# Side-chain replacements in a nanobody designed against a crustacean hexosyltransferase

Target, a hexosyltransferase from Crustacea (possibly one domain of it): MEVRVLCWVMTQPKNHESKARHIKATWGRRCNILLFMSSVNDSSLPAIALPVGEGREHLWEKTREAFRYIYQRHFQDADWFFKADDDT

Starting nanobody, numbered sequentially along the chain like the target: QVQLVESGGGSVQPGGSLRLSCVVSGYIDSVHYIGWFRQVPGKGLEWVSGIETRDGTTYYADSVKGRFTISQDNAKNTVYLQMNSLKPEDTAMYYCAALGEIEGYYALRKYWGKGTQVTVSS

A model of the two together, with the target as the first chain:
């Protein structure tokens, strides 16, 4: 039985083409499932639009919505769940 | 490590009630999320309800809203699922599951209980 890893990366629309793309091309390749948590969808990453605004003042709400998304949609898809920021 | 043990399953008539318990042990302070999933033999696993252990926020699948209530008793390290107005389609093996921290808050691992059977039939 192989250990499946889901990685979820906090990002924002202005960072999709720079920081998020870099992660996808590098260490993100080690993830069995790689999701980017953003405020707009981008199927090429993929980036998931969470129902929260961008900015530091929304960081806790965004993190909570990301946990909810993963728990409800992806709990069965992986054995380990790794959280990262897009500047890792 | 985190261990989960379910209890409270059984057989009941339609319209009846049961309360499931999930006792949590081990590194319980590392647990962020606990919830219930159910499975009918030969079918996929269905998420039922969940609770964020730190602030108590609760969530429900549409199929159980208004009938099921999830709660926690931190003094007993136990999460409950109160199931009211039970229907035959609620018949399933019910599993308690958790997400807990490994290596700080950057990595989480899931944990499963062994399940408790709920049967709703005439």
């Amino acid at each position: 039985m192989e250990v499946r890893v889901l990685c979820w990366v906090m990002t924002q629309p202005k960072n999709h083409e720079s920081k998020a793309r870099h992660i996808k091309a590098t260490w993100g390749r080690r993830c069995n499932i790689l999701l980017f948590m953003s405020s707009v969808n981008d199927s090429s990453l993929p980036a998931i639009a969470l129902p929260v605004g961008e900015g530091r003042e929304h960081l806790w709400e965004k993190t909570r919505e990301a946990f909810r998304y993963i728990y409800q949609r992806h709990f069965q898809d992986a054995d380990w769940f790794f959280k990262a920021d897009d500047d890792t | 490590q985190v261990q989960l043990v379910e209890s409270g399953g059984g057989s009941v008539q339609p319209g009846g009630s049961l309360r499931l318990s999930c006792v949590v042990s081990g590194y319980i302070d590392s647990v962020h999320y606990i919830g219930w999933f159910r499975q009918v033999p030969g079918k996929g696993l269905e998420w039922v309800s969940g609770i964020e252990t730190r602030d108590g926020t609760t969530y429900y699948a549409d199929s159980v809203k208004g009938r099921f209530t999830i709660s926690q008793d931190n003094a007993k390290n136990t999460v409950y699922l109160q199931m009211n107005s039970l229907k035959p389609e609620d018949t399933a093996m019910y599993y308690c599951a958790a997400l807990g921290e490994i290596e700080g808050y950057y990595a989480l691992r899931k944990y499963w209980g062994k399940g408790t059977q709920v049967t709703v039939s005439s």

All structures and effects on binding described here are computed estimates, and none has been measured.

Trial 1. The nanobody receives Y33F/Y106D/K110E. Y33 in CDR1 lies against target Y71, and Y106 in CDR3 forms a backbone hydrogen bond with target K83. K110, also in CDR3, hydrogen-bonds to the backbone of target F75 and A78 and rests on F75 and F81, close to the like charge of target R4. The variant underperforms the starting design in silico. It has no reliable pose, so its contacts cannot be read. Any benefit of relieving the repulsion with R4 is evidently not enough to carry this combination.

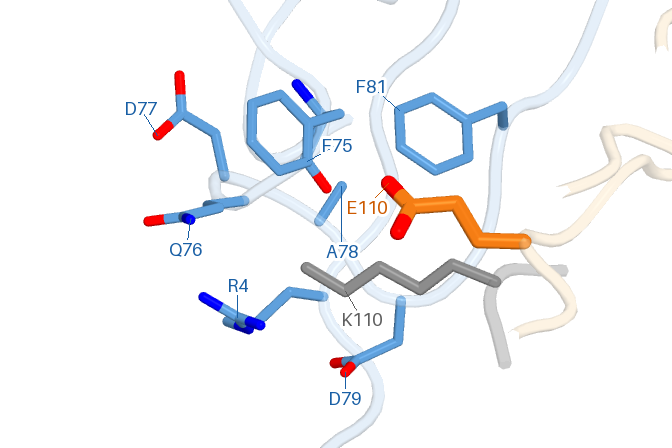
K110E beside target R4, F75, A78 and F81, with the old side chain in gray, the new one in orange and target residues in blue. Throughout, dashed lines are the polar contacts of just the one model drawn; the text follows the consensus of the predictions, so the two can differ.

Trial 2. H32V/D55E/K110V is applied to the starting design. H32 in CDR1 grazes target F67, D55 in CDR2 forms a salt bridge with target R64, and K110 sits as before. Binding is predicted to be weaker, and again the nanobody cannot be placed with confidence. Valine cannot make lysine's side-chain hydrogen bonds, and glutamate moves the bridging charge outward, but no single replacement can be blamed.

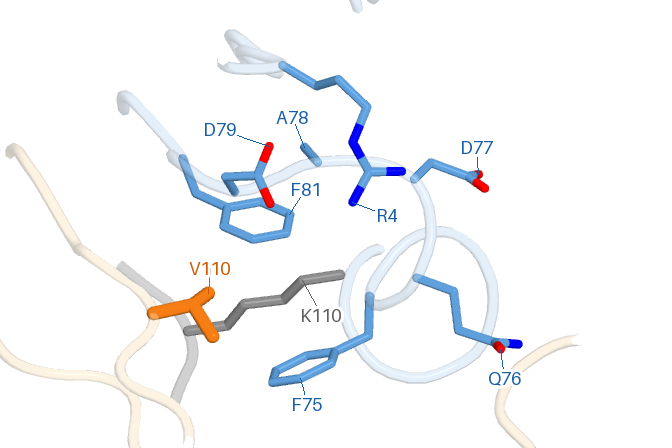
K110V with target R4, F75, A78 and F81.

Trial 3. T57Y alters a CDR2 threonine that only brushes target R64. The variant outperforms the starting design in silico by a wide margin and becomes the parent, the design on which further replacements are made. Y57 lies against R64, which also gains a salt bridge with nanobody E52 and a contact with nanobody Y59. Framework W47 now reaches target R68. An aromatic face suits arginine's flat, charged head and long stem, so the ring probably helps settle CDR2 on this helix.

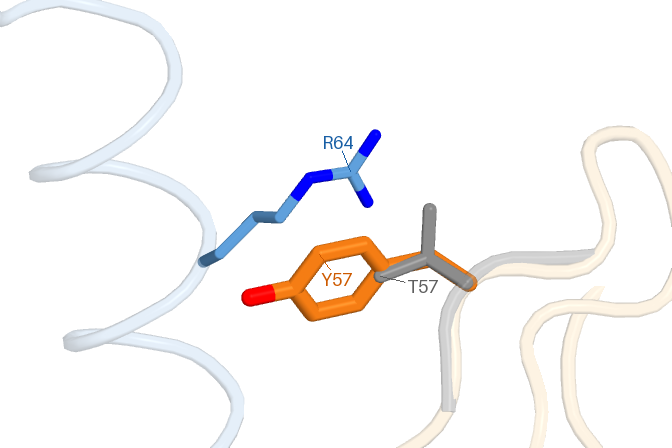
T57Y and target R64, with the old binder laid onto the new pose.

Trial 4. Y33K/D55E/I102S/Y106T spans all three CDRs. In the parent, Y33 contacts target Y71, D55 pairs with target R64, and I102 and Y106 lie against target W80 and F82, respectively. The variant is predicted to bind much more weakly and adopts no dependable pose. Exchanging large, mostly nonpolar side chains for charged or small polar ones plausibly leaves the target's rings poorly covered, although the individual effects are unresolved.

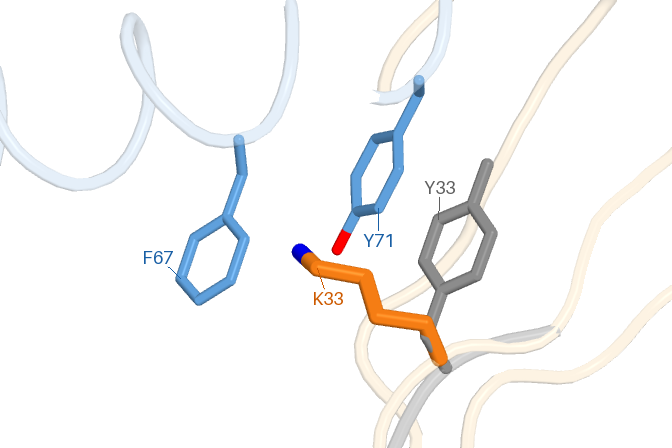
Y33K near target F67 and Y71, with the variant laid onto the earlier design's pose.

Trial 5. The replacements are Y57L/Y59F/Y106E/R109H. In CDR2, Y57 touches target R64, and Y59 spans target R64, R68 and Y71. In CDR3, Y106 touches target F82, while R109 skims target D79 and W80. This combination underperforms heavily in silico. L57 makes only glancing contact with R64 and R68, and F59 keeps R68 and Y71 but loses R64. E106 bonds through its backbone to target K83, and H109 meets W80. The salt bridge from nanobody E52 to R64 also disappears, suggesting that a looser hold on this arginine contributes to the loss.

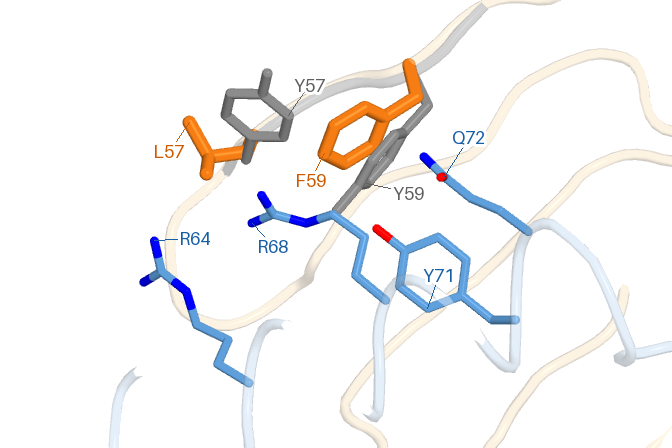
Y59F and Y57L with target R64, R68, Y71 and Q72, the old binder being laid onto the new pose.

Trial 6. L108F changes a CDR3 residue whose contact in the parent is a backbone hydrogen bond with target F81. The variant is predicted to bind more tightly and is carried forward. F108 keeps that bond and sets its ring against target F67 and F81. Nanobody H32 also closes on F67, though Y59 loses target R64. The likely gain is a side chain that reaches the nonpolar surface between the target's helix and strand without disturbing the backbone pairing.

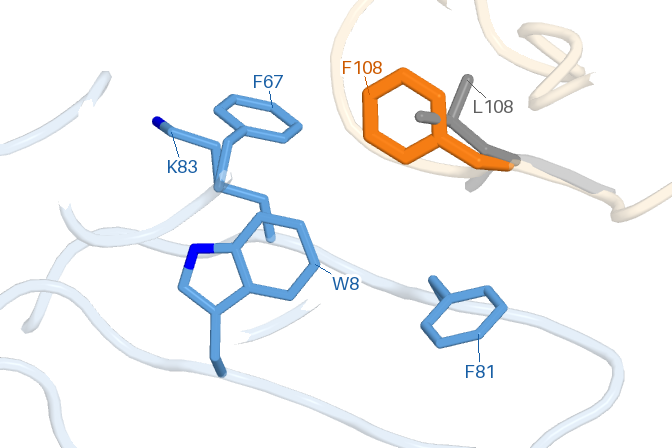
L108F among target W8, F67, F81 and K83.

Trial 7. L99F enlarges a CDR3 leucine that rests on target F75 and F81. Relative to the parent, the variant underperforms markedly in silico. F99 touches target F67, I70, Y71, F75 and F81, but other contacts lapse: nanobody H32 with target F67, W47 with target R68, and Y59 with target Y71. With its present neighbors, the ring may fit only by shifting the rest of the interface. More contacts at one position need not make a better design.

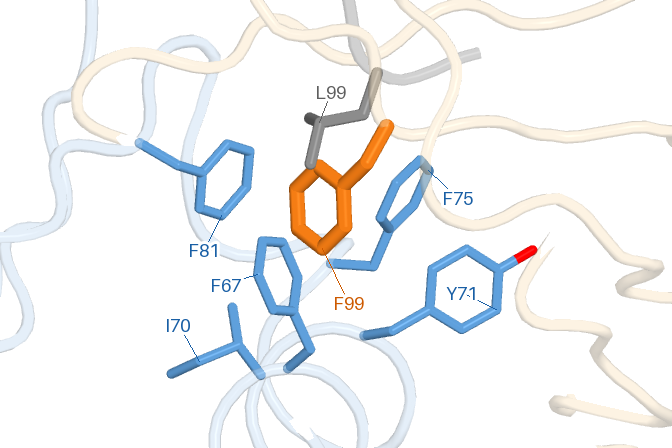
L99F with target F67, I70, Y71, F75 and F81.

Trial 8. Y33F/Y59Q/F108Y removes one hydroxyl, adds another and exchanges a ring for an amide. Y33 contacts target Y71, Y59 contacts target R68 and Y71, and F108 lies on target F67 and F81 while bonding to the F81 backbone. Weaker binding is predicted, so the parent stays. F33 adds R68 and Y108 adds target W8, but Q59 loses Y71, and the salt bridge from nanobody E52 to target R64 breaks. The smaller side chain at 59 or a hydroxyl in nonpolar surroundings at 108 could be responsible.

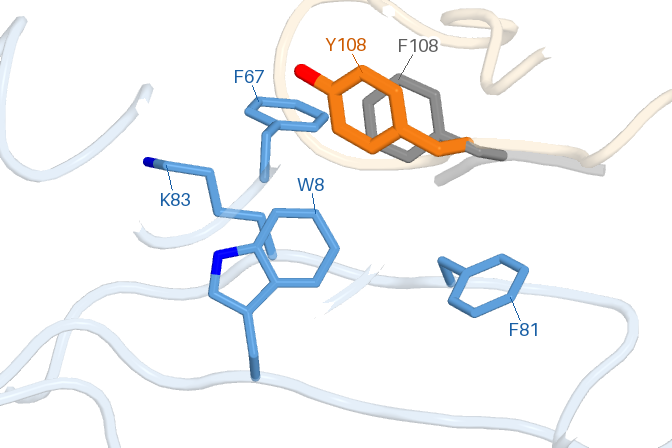
F108Y with target W8, F67, F81 and K83.

Trial 9. L99V shortens the leucine that contacts target F75 and F81. The variant is predicted to bind far more weakly than the parent. V99 touches F75 and target Y71 but no longer F81, and nanobody W47 and Y59 both lose Y71. Valine is probably too short to span the space between helix and strand, so nonpolar character alone seems insufficient here.

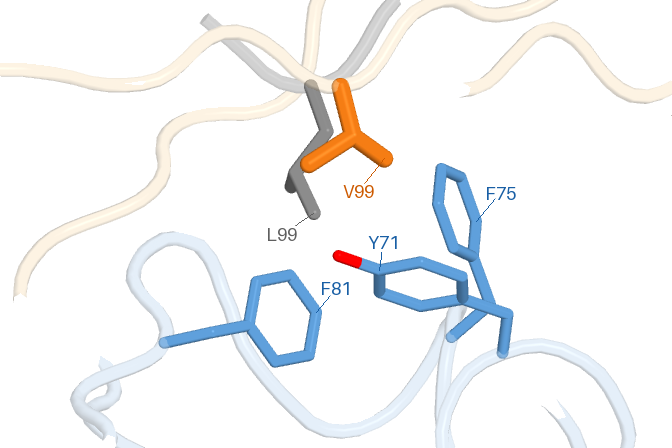
L99V with target Y71, F75 and F81.

Trial 10. Y57L, now made alone, replaces the ring lying against target R64. In silico, the variant underperforms by a large margin. L57 has no persistent contact with the target, and nanobody W47 and the Y60 backbone both lose target R68. New contacts from nanobody Y33 do not compensate. The result suggests that R64 favors a flat aromatic partner, and that this replacement may account for much of the loss in trial 5.

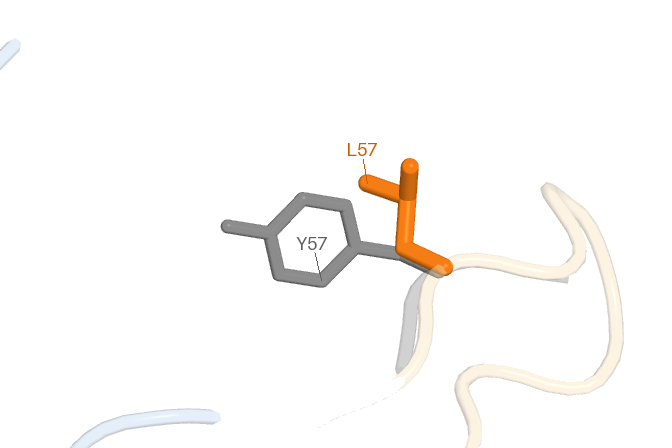
Y57L with the old binder laid onto the new pose and no target residue near enough to draw.

Trial 11. Y59V shrinks the CDR2 tyrosine that lies across target R68 and Y71. The prediction is for weaker binding. V59 retains only R68, while nanobody W47 loses that arginine and E52 loses its salt bridge to target R64. The pattern resembles that seen with Q59 in trial 8, and suggests that a broad side chain here helps support the surrounding contacts.

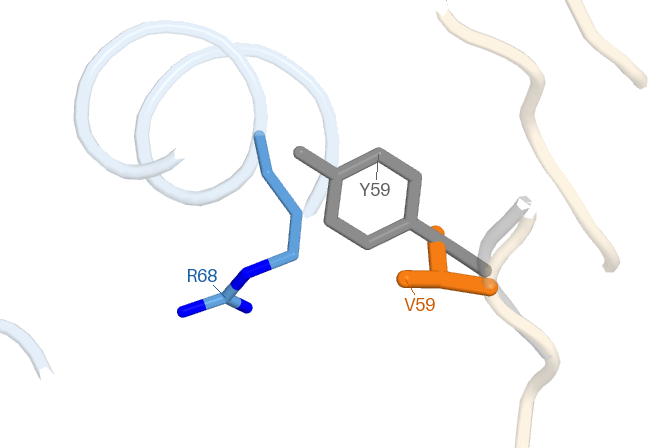
Y59V and target R68, with the old binder laid onto the new pose.

Trial 12. Y57W puts a larger ring system in place of the tyrosine on target R64. The variant underperforms in silico, though less severely than Y57L. W57 still lies against R64, so the contacts do not explain the decline. Tyrosine's size or hydroxyl may suit the site better, and it is retained.

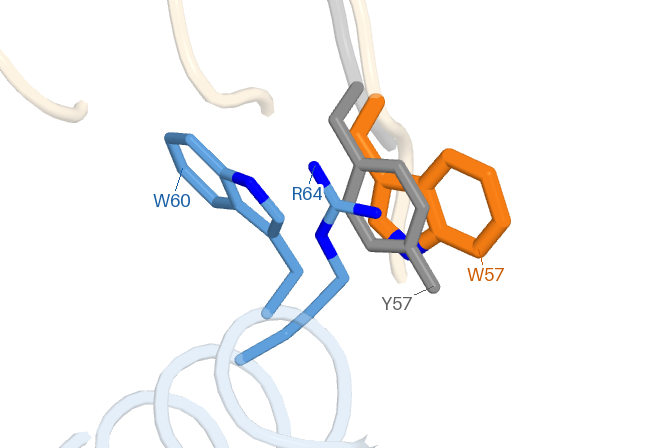
Y57W with target W60 and R64.

Trial 13. Y33I/L99F/A107V/K110F alters CDR1 and CDR3 together. Y33 touches target Y71, L99 touches target F75 and F81, and A107 touches target F82. K110 rests on F75 and F81 near target R4, with hydrogen bonds to the backbone of target F75, A78 and D79. The variant outperforms the parent in silico and replaces it. The pose shifts: I33 meets target F67 and Y71, F99 meets target W8, F67, I70, Y71 and F81, and V107 meets target W80. F110 covers Y71, F75 and F81, giving up lysine's hydrogen bonds along with its charge beside R4. L99F was strongly unfavorable alone, so the slimmer residue at 33 and the new pose may make room for it. The gain belongs to the set as a whole.

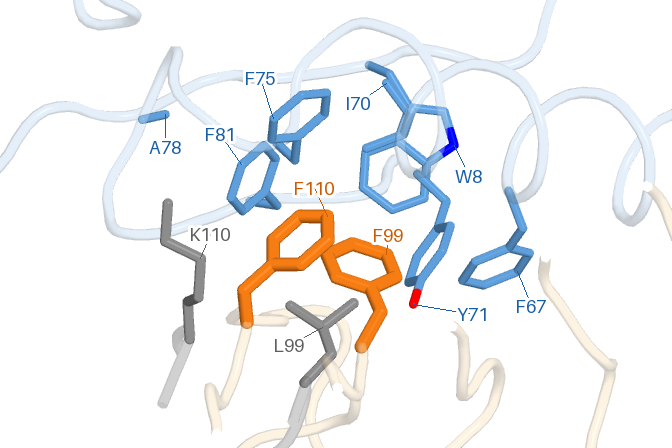
K110F and L99F with target W8, F67, I70, Y71, F75 and F81.

Trial 14. H32I replaces the CDR1 histidine that lies against target F67. Predicted binding is essentially unchanged, and the parent is kept. I32 makes the same contact, which implies that it does not depend on histidine's ring or polarity.

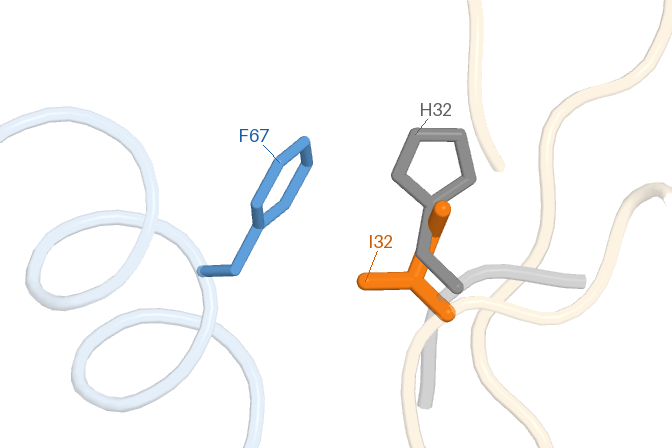
H32I beside target F67.

Trial 15. I28T changes a CDR1 residue with no lasting target contact. The variant performs on a par with the parent in silico and is not adopted. T28 likewise stays off the target, which probably explains the indifference.

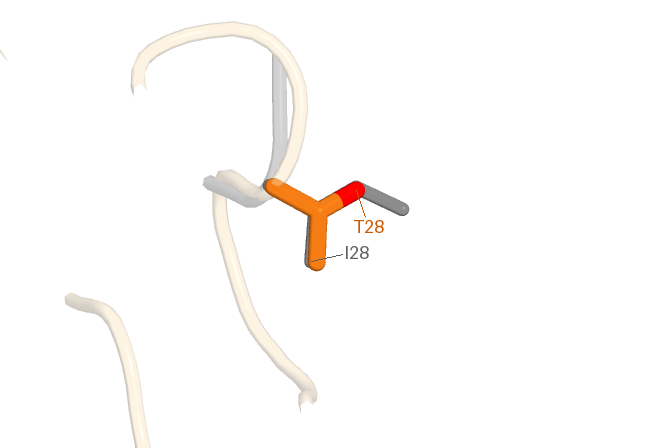
I28T, with no target residue close enough to be drawn.

Trial 16. The parent receives Y59W/V107I/F108M. Y59 contacts target R68, V107 contacts target W80, and F108 lies against target W8, F67 and K83 while bonding to the backbone of target F81. This variant is predicted to bind more tightly and is adopted. W59 spans target R64 and R68 and hydrogen-bonds to target E65. M108 keeps W8, F67 and the backbone bond, whereas I107 only grazes target F81 and F82. The broad indole with its hydrogen-bond donor is a plausible source of the gain, as is a flexible methionine in the aromatic cluster, but neither is tested alone.

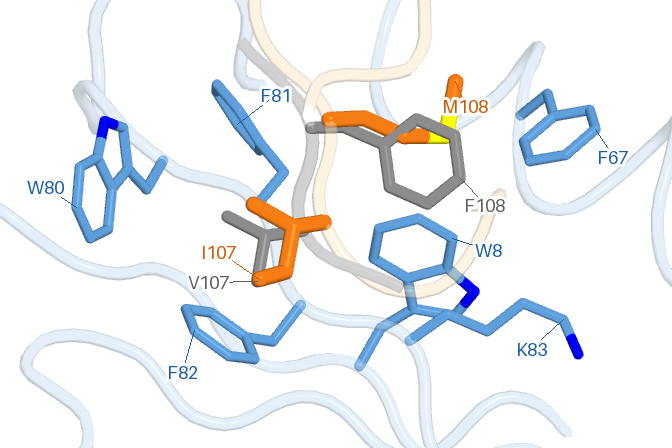
F108M and V107I with target W8, F67, W80, F81, F82 and K83.

The design from trial 16 is the best overall. It carries Y33I/T57Y/Y59W/L99F/A107I/L108M/K110F, has a confidently modelled interface, and is predicted to bind much more tightly than the starting nanobody.

Final sequence: QVQLVESGGGSVQPGGSLRLSCVVSGYIDSVHIIGWFRQVPGKGLEWVSGIETRDGYTWYADSVKGRFTISQDNAKNTVYLQMNSLKPEDTAMYYCAAFGEIEGYYIMRFYWGKGTQVTVSS

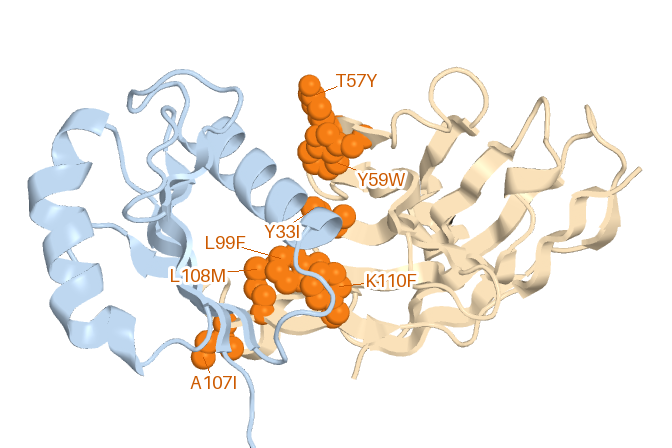
The final complex, with the target in pale blue, the nanobody in pale orange and side chains that differ from the start as orange spheres.

The predictions favor a binder that covers two adjoining areas of this target. The first is the aromatic surface formed by target W8, F67, Y71, F75 and F81. It favors nonpolar side chains fitted to one another: isoleucine at nanobody position 33, phenylalanine at 99 and 110, and phenylalanine or methionine at 108, supported by framework F37, L45, W47 and W112. Along its edge, the backbones of nanobody residues 106 and 108 pair with target K83 and F81.

The second area is the helical face bearing target W60, R64, E65 and R68. Here the predictions favor tyrosine at nanobody position 57 and a large aromatic at 59, with D55 supplying a salt bridge to R64. Positions 28 and 32 tolerate the replacements tried alone. The predictions argue against leucine or tryptophan at 57, valine at 59 or 99, and enlarging 99 without adjusting its neighbors. D55E and small or acidic residues at 106 occur only in combinations that underperform in silico, so they merit caution, although their separate effects are unknown.